The DUF1850 domain-containing protein from Alphaproteobacteria posed a problem of mixed chemistry. Its site combined a strand open to backbone hydrogen bonding with hydrophobic patches set among acidic and basic side chains, so a binder had to cover greasy surface while accommodating both kinds of charge. All structures and binding outcomes described here were computed, not measured.

Target sequence: MITTNAGRHGCAALLCAALFAGGPAMAQPVLVVETTDAPLGELPFQPGAEICLRWNHSVTGGAVADCFENVAGQLTLTRSYLHDFAAGLGEVAGRGRIAPAATGGYWITEIAEPIPDNSLGLRVGPAAVNHRLTSAGQAIALSQIAPDTAVRLTLRPN

The starting design, an 84-residue minibinder, served as the first lead: MIIDGKKYKKLGDISVMLRIGKSLERENAKVLIDEEGNFYFLIDDKLIRPSSESDDIFDKINEAILNDFIKKNYKPEEIIKLFK

Computed backbone of the complex, before any changes:
């Protein structure tokens, strides 16, 4: 996705002192997806946007999700979805809230856990697990493009 | 399955979030049980105990996912009989 022309970005205000002072163009924040050998893709990830890693449990097929936000340049896990609620989530209650989902499972919301170094490793599962990243209007189908592969998800804030 | 002379049974696979060194990694873990009923995560060749006493949020979420997996796939009496 190309945002509107970068020519609107501060060209009048910030750049006038040096007649386009030669400062770097403002890069959009992205979630970068790559293996050790190759890039796989990027998703726009502006502050306040949400990107979810979704998959299906390998045995039961039950849906699972981890959803992240860009919180002032920090990759942050904010909520997780579990199709079947399990005992033991009470021990998480001090750091999250349980909300029924319309789909019949449960969300643990308000987690607010920063991901170290803006970087999450992921062992991508096969087609049956169907790991995928989803964002408003965009997706990366990880299990289709990189099944059984270790990938790294990195927020590049600039 | 035998690891370092000890007998285990595989119950299935789950996805877990683990701190490995400085990194946070979402891994596919083989769920194992020993003859005494203790659960383990096997990731590649490393055997890791789920931590029920940890204050770490990911350890708590991993335990919740493990408990959900076990409840959904096994009755308690089936677990007891795995080594019989």
């Amino acid at each position: 996705m190309i945002t509107t022309n970068a020519g609107r970005h501060g060209c009048a205000a910030l750049l006038c002192a040096a007649l386009f002072a030669g400062g770097p163009a403002m890069a959009q924040p992205v979630l970068v997806v790559e293996t050790t050998d190759a890039p796989l893709g990027e998703l726009p990830f502006q502050p306040g946007a949400e990107i979810c890693l979704r998959w299906n449990h390998s045995v039961t097929g039950g849906a699972v999700a981890d959803c992240f936000e860009n919180v002032a340049g920090q990759l942050t896990l904010t909520r997780s979805y579990l199709h079947d609620f399990a005992a033991g989530l009470g021990e998480v209650a001090g750091r999250g809230r349980i909300a029924p989902a319309a789909t019949g499972g449960y969300w643990i919301t308000e987690i607010a856990e920063p991901i170290p170094d803006n970087s999450l490793g992921l062992r991508v599962g096969p087609a049956a697990v169907n790991h995928r990243l989803t964002s408003a209007g965009q997706a990366i189908a990880l299990s289709q493009i990189a099944p059984d592969t270790a990938v790294r998800l990195t927020l590049r804030p600039n | 399955m035998i690891i370092d002379g000890k007998k285990y049974k595989k119950l299935g696979d789950i996805s877990v979030m683990l701190r490995i060194g400085k990194s946070l990694e979402r891994e596919n873990a083989k769920v194992l049980i020993d003859e005494e009923g203790n659960f383990y995560f096997l990731i590649d060749d490393k055997l890791i105990r789920p931590s029920s006493e940890s204050d770490d949020i990911f350890d708590k979420i991993n335990e919740a996912i493990l408990n959900d997996f076990i409840k959904k796939n096994y009755k308690p009496e089936e677990i007891i009989k795995l080594f019989k």

The first variant combined L24Q and I65V. The binder's Leu24, in strand 3, had rested against target Ile115 and Pro116 and paired its backbone with Gly121, while Ile65, in helix 1, had touched target Leu82. Predicted binding moved downward, and both changes were dropped. No reliable pose emerged, so a loss of hydrophobic packing from the polar glutamine or shorter valine was only an inference.

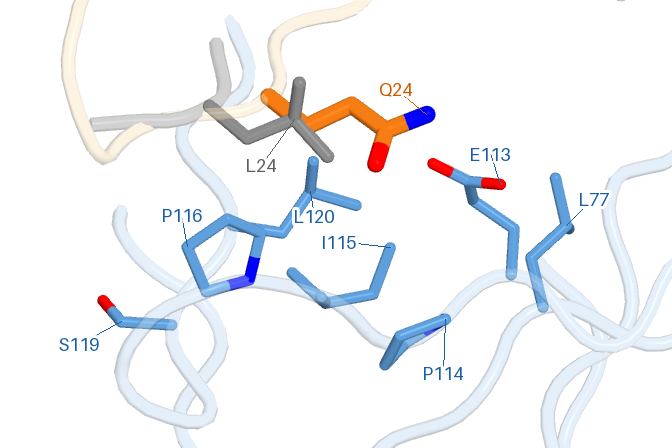
L24Q is shown near target Ile115, Pro116 and Leu120, with the old side chain gray, the new one orange and target residues blue. These views use one predicted model apiece and draw its polar contacts as dashes; only those that persist from model to model count as bonds in the text.

Next came I57W and D68S, both in helix 1. Ile57 had contacted target Val92, Arg95, Ile111 and Glu113, and Asp68 had lain against target Ala86 and the like-charged Asp84. Against the current lead, this variant likely won on binding by a wide margin, and it became the lead. Trp57 lay against target Arg95, Ile108 and Ile111, and Ser68 met target Phe85, although the binder's Leu24 and Phe69 lost touch with Ile115 and His57, respectively. The broad indole may have covered its patch better, and serine may have relieved charge repulsion, but their contributions could not be separated.

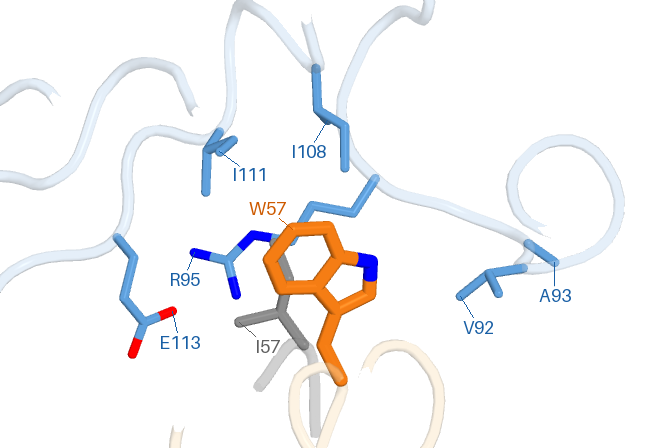
I57W is shown with target Val92, Arg95, Ile108 and Ile111.

Another variant carried I20T, L24I, I61A and S68K. Ile20, in strand 2, had made no lasting contact with the target, whereas Leu24 had touched its Glu113 and Pro116, Ile61 in helix 1 its Leu89 and Val92, and Ser68 its Phe85. The model expected binding to fall steeply, and the lead stood. The complex could not be placed with confidence; trimming Ile61 to alanine, which removed hydrophobic surface, was one plausible cause.

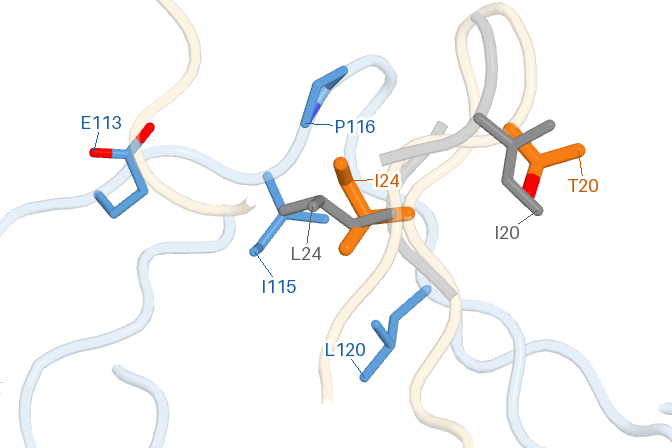
L24I and I20T are shown with target Glu113, Ile115, Pro116 and Leu120.

N28H in strand 3, P50A in a loop, E63Y in helix 1 and I80D in helix 2 all replaced residues with no persistent target contact. Applied to this binder, they were predicted to be beneficial for binding, and all four were carried forward. His28 only grazed target Ser58, and the others still had no regular partner, so the contacts did not explain the gain.

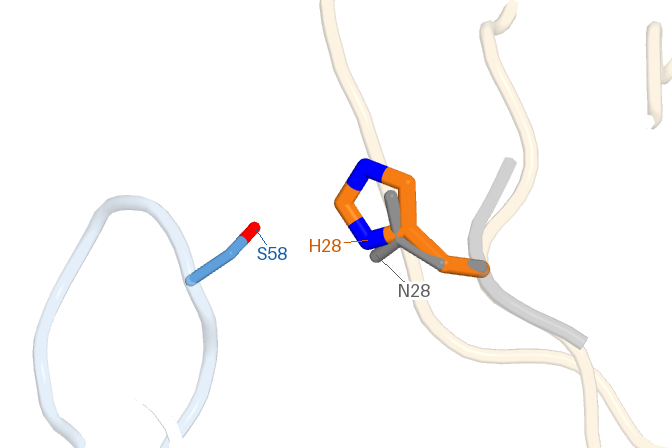
N28H is shown beside target Ser58.

R26V and E27I removed neighboring charges from strand 3. Arg26 had lain against target Trp55 and Leu122, formed a salt bridge with Asp66 and paired its backbone with Gly121 and Arg123; Glu27 had bridged to target Arg123. Binding probably deteriorated sharply, and the variant was set aside. Val26 kept the backbone bonds and packing and also reached target Leu120, but Ile27 merely brushed Arg123. Both salt bridges were gone, suggesting that hydrophobic contact could not replace charge pairing here.

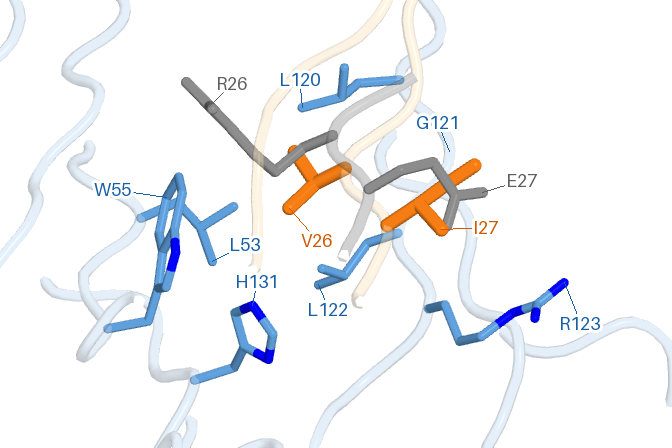
R26V and E27I are shown with target Trp55, Leu120, Leu122 and Arg123.

W57F and F69W exchanged aromatic rings in helix 1, where Trp57 had covered target Arg95, Ile108 and Ile111, and Phe69 had met target Phe85. Incorporating them was predicted to reduce affinity, so neither was kept. Phe57 retained target Arg95 and Ile111 but traded Ile108 for Ala93. Trp69 only skimmed target His57 and Thr60, while the binder's Ile65 picked up Phe85. Either the smaller ring at 57 or the bulkier one at 69 may have fitted less well.

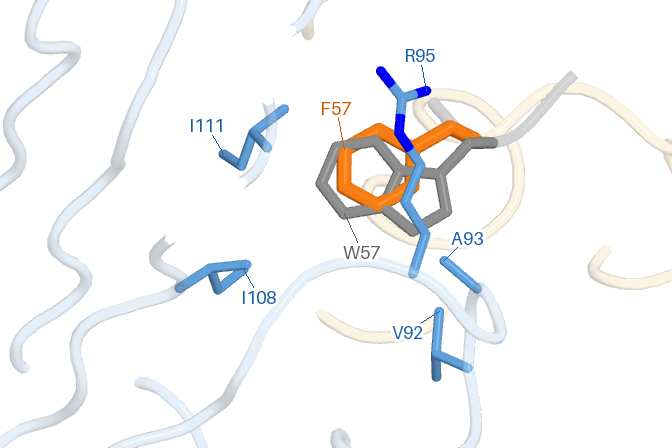
W57F is shown with target Ala93, Arg95, Ile108 and Ile111.

M17R was then paired with L24P. Met17, in strand 2, had touched target Leu120, and Leu24 had contacted target Pro116 while hydrogen bonding to Gly121. The predicted direction for binding was steeply downward, leaving the lead unchanged. The binder adopted a different pose, with Arg17 bridging to target Asp66 and Pro24 against target Leu122. Proline lacks an amide hydrogen and suits strands poorly, which could explain the missing Gly121 bond, though the new arginine may also have driven the shift.

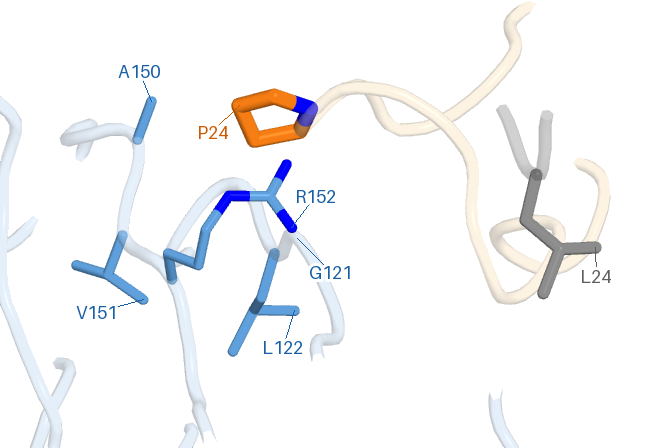
L24P is shown near target Gly121, Leu122 and Arg152, with the old binder laid onto the new pose.

S15W, R26K, F58H and A64Y spanned the strands and helix 1. Ser15 had touched target Trp55, Arg26 had held its Asp66 salt bridge, Phe58 had met target Leu77 and Glu113, and Ala64 had lightly contacted the target around Leu89. Against the current lead, this set likely lost heavily on binding and was discarded. With no dependable pose, the cause stayed open: crowding at Trp55, lysine's shorter reach and a more polar ring beside Leu77 were all candidates.

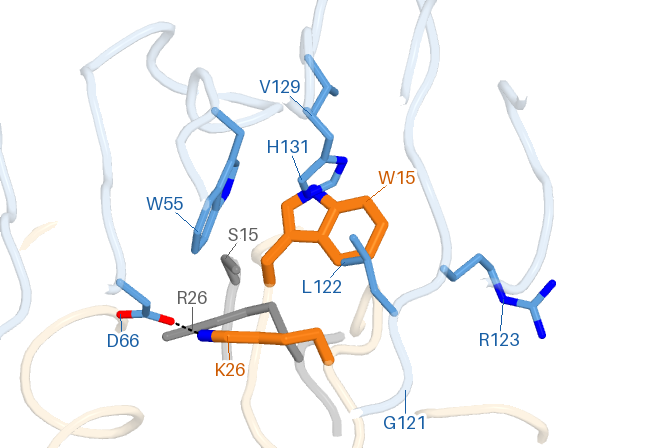
R26K and S15W are shown with target Trp55, Asp66, Leu122 and Arg123.

W57Y, K60S, I61W and A64Y reshaped one face of helix 1. Trp57 had occupied the target's Ile108 patch, Lys60 had touched its Val92, and Ile61 its Leu89 and Val92, with Ala64 at the fringe. The model expected a large fall in binding, and none was retained. Tyr57 exchanged target Ile108 for Glu113, Ser60 scarcely reached Arg95, and Trp61 moved to Leu82 and Ile108. Tyr64 covered target Leu89 and Val92 and hydrogen bonded to the Gly90 backbone, but the binder's Arg19 lost its salt bridge to Glu113. The added bulk may have reseated the helix at a cost elsewhere.

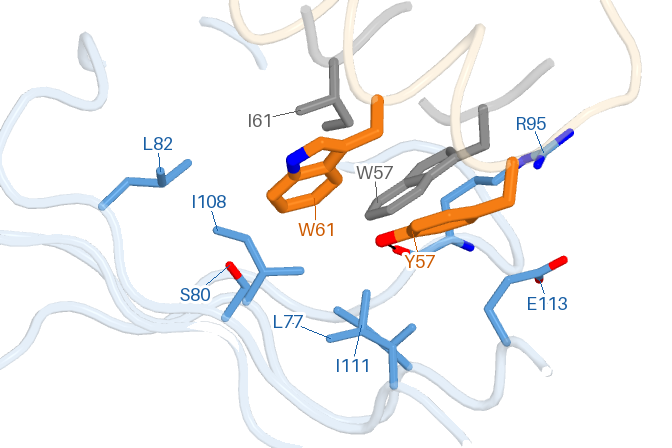
W57Y and I61W are shown with target Leu82, Arg95, Ile108 and Glu113.

D13L and L24F altered two backbone-bonded positions: Asp13, in strand 2, had bonded to target His57, and Leu24 to target Gly121 while touching Pro116. The pair was predicted to be strongly detrimental to binding and was not adopted. No trustworthy pose was available to explain this, although phenylalanine may have been too large for the leucine's place.

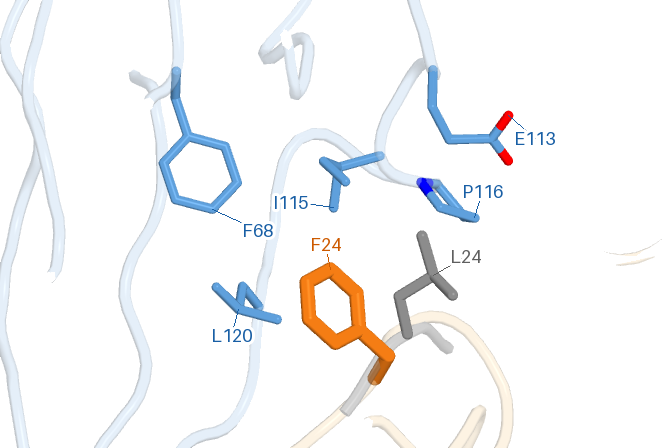
L24F is shown with target Phe68, Ile115, Pro116 and Leu120.

I61M and S68R put longer side chains on helix 1, where Ile61 had contacted target Leu89 and Val92, and Ser68 target Phe85 and Ala87. Binding probably deteriorated greatly, so the lead stayed. Met61 turned to target Ile108 and Arg68 to Leu89. Strand 3 gained some packing, but the binder's Asp13, Ser15 and Arg19 lost their links to His57, Trp55 and Glu113, respectively, suggesting that the disturbance spread to strand 2.

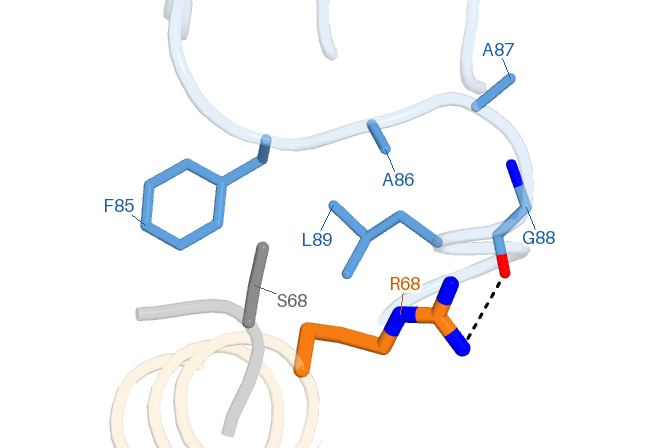
S68R is shown with target Phe85, Ala87 and Leu89.

H28N restored the original asparagine where histidine had grazed target Ser58, and I65A shortened the residue lying against target Leu82. Incorporating both was expected to reduce affinity substantially, and they were rejected. Asn28 hydrogen bonded to Ser58, and Ala65 touched target Phe85 instead of Leu82. Despite some new packing elsewhere, the same strand 2 links disappeared. Alanine may have been too small to hold the helix in place, though the reversion could also have contributed.

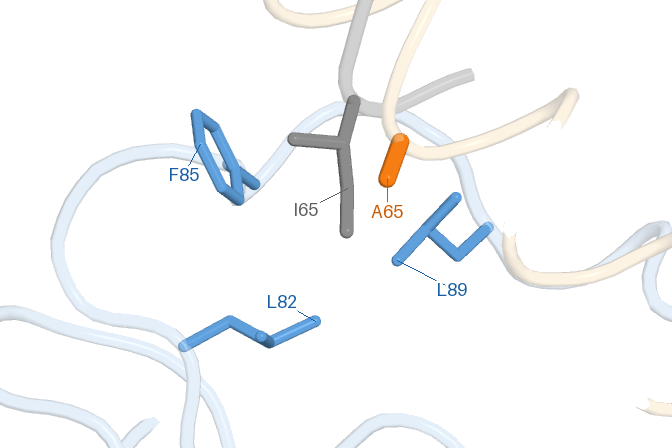
I65A is shown with target Leu82, Phe85 and Leu89.

D13I, F58W, K60I and I65V came together. Asp13 had bonded to the target's His57, Phe58 had touched its Leu77 and Glu113, Lys60 its Val92, and Ile65 its Leu82. Computed binding went downward, and the lead was retained. Ile13 preserved the backbone bond and Ile60 the Val92 contact, while Trp58 kept only Leu77. Val65 moved to target Phe85 and the binder's Ile61 lost Leu89, so poorer helix packing seemed a reasonable explanation.

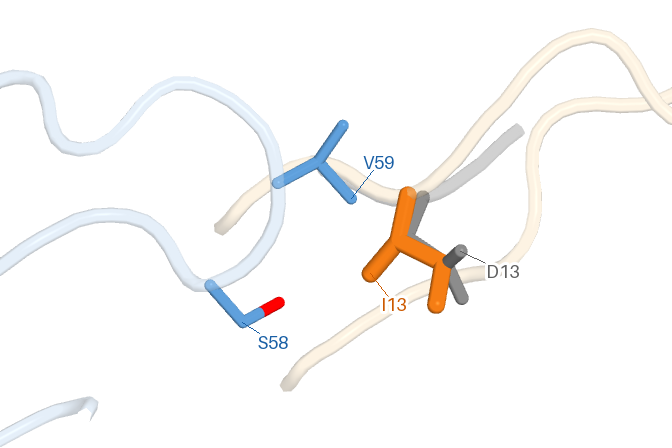
D13I is shown beside target Ser58 and Val59.

S68A and F69Y removed one hydroxyl and added another. Both old residues had touched target Phe85, and Ser68 also Ala87. Against the current lead, the pair likely lost on binding by a large margin and was dropped. Both new residues still met Phe85, but the Ala87 contact vanished, as did the binder's Asp13 bond to His57 and Ile61 contact with Leu89. The local contacts did little to explain so large an effect.

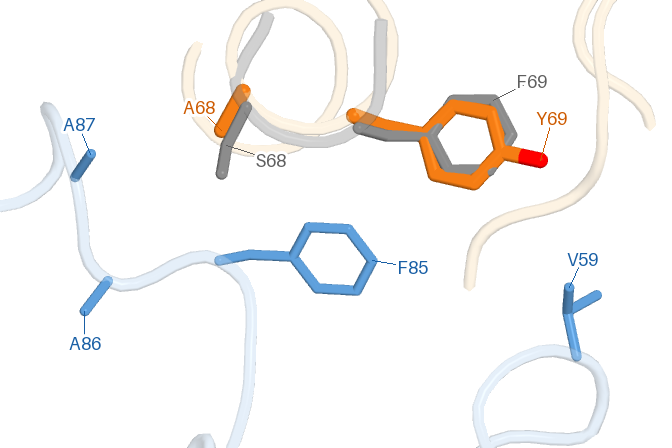
S68A and F69Y are shown with target Val59, Phe85, Ala86 and Ala87.

E25Q, R26M, I61F and S68Y neutralized two strand residues and enlarged two helix residues. Glu25 and Arg26 had bridged to target Arg152 and Asp66, Ile61 had touched target Leu89 and Val92, and Ser68 target Phe85 and Ala87. The model expected binding to fall sharply, and the lead stood. Gln25 rested on target Gly121, Met26 kept the packing and backbone bonds, Phe61 shifted to target Leu82 and Ile108, and Tyr68 stayed on Phe85. Both salt bridges were lost, along with those from the binder's Glu27 and Asp44 to Arg123, so weaker charge pairing plausibly contributed.

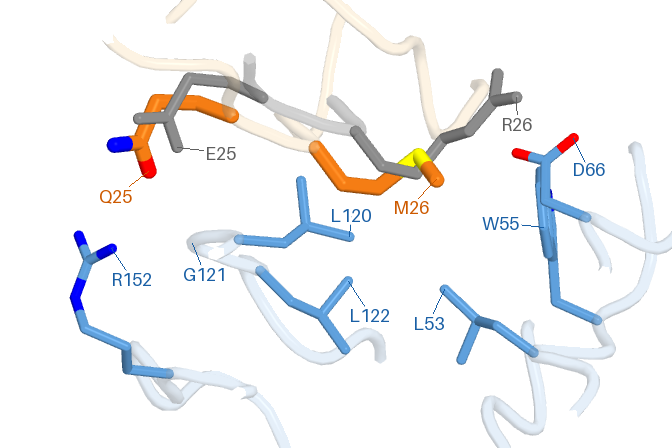
R26M and E25Q are shown with target Trp55, Asp66, Gly121 and Arg152.

The best design overall carried I57W and D68S together with N28H, P50A, E63Y and I80D. It was predicted to bind far better than the start, with a confidently modelled interface.

Final sequence: MIIDGKKYKKLGDISVMLRIGKSLEREHAKVLIDEEGNFYFLIDDKLIRASSESDDWFDKINYAILNSFIKKNYKPEEIDKLFK

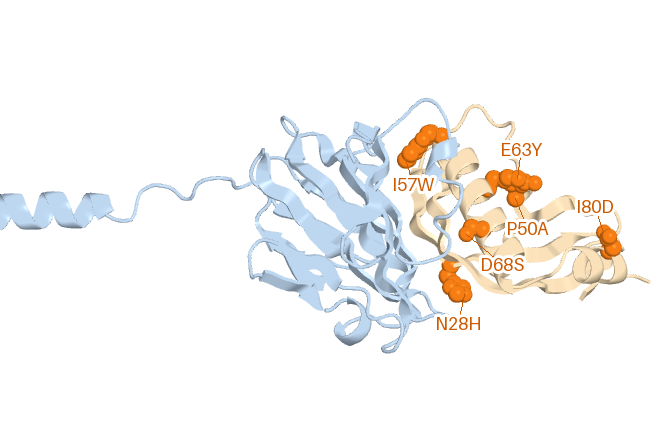
The final complex is shown with the target pale blue, the binder pale orange and the side chains that differ from the start as orange spheres.

For this target, the predictions favored a strand paired with target Gly121 and Arg123, with leucine at binder position 24 and complementary charges around it: Arg26 for target Asp66, Glu25 for Arg152, Glu27 and Asp44 for Arg123, and Arg19 for Glu113. On the helix, they favored tryptophan at 57 against target Arg95, Ile108 and Ile111, medium-sized branched hydrophobes in Ile61 and Ile65, and a small, neutral, polar Ser68 beside Phe69 at target Phe85. They disfavored variants that stripped the strand's charges, replaced Leu24, Ile61 or Ser68, or shrank Trp57 or Ile65, even when new contacts appeared. Because every variant contained several changes, these preferences were inferred from combinations, and none was established for a single position.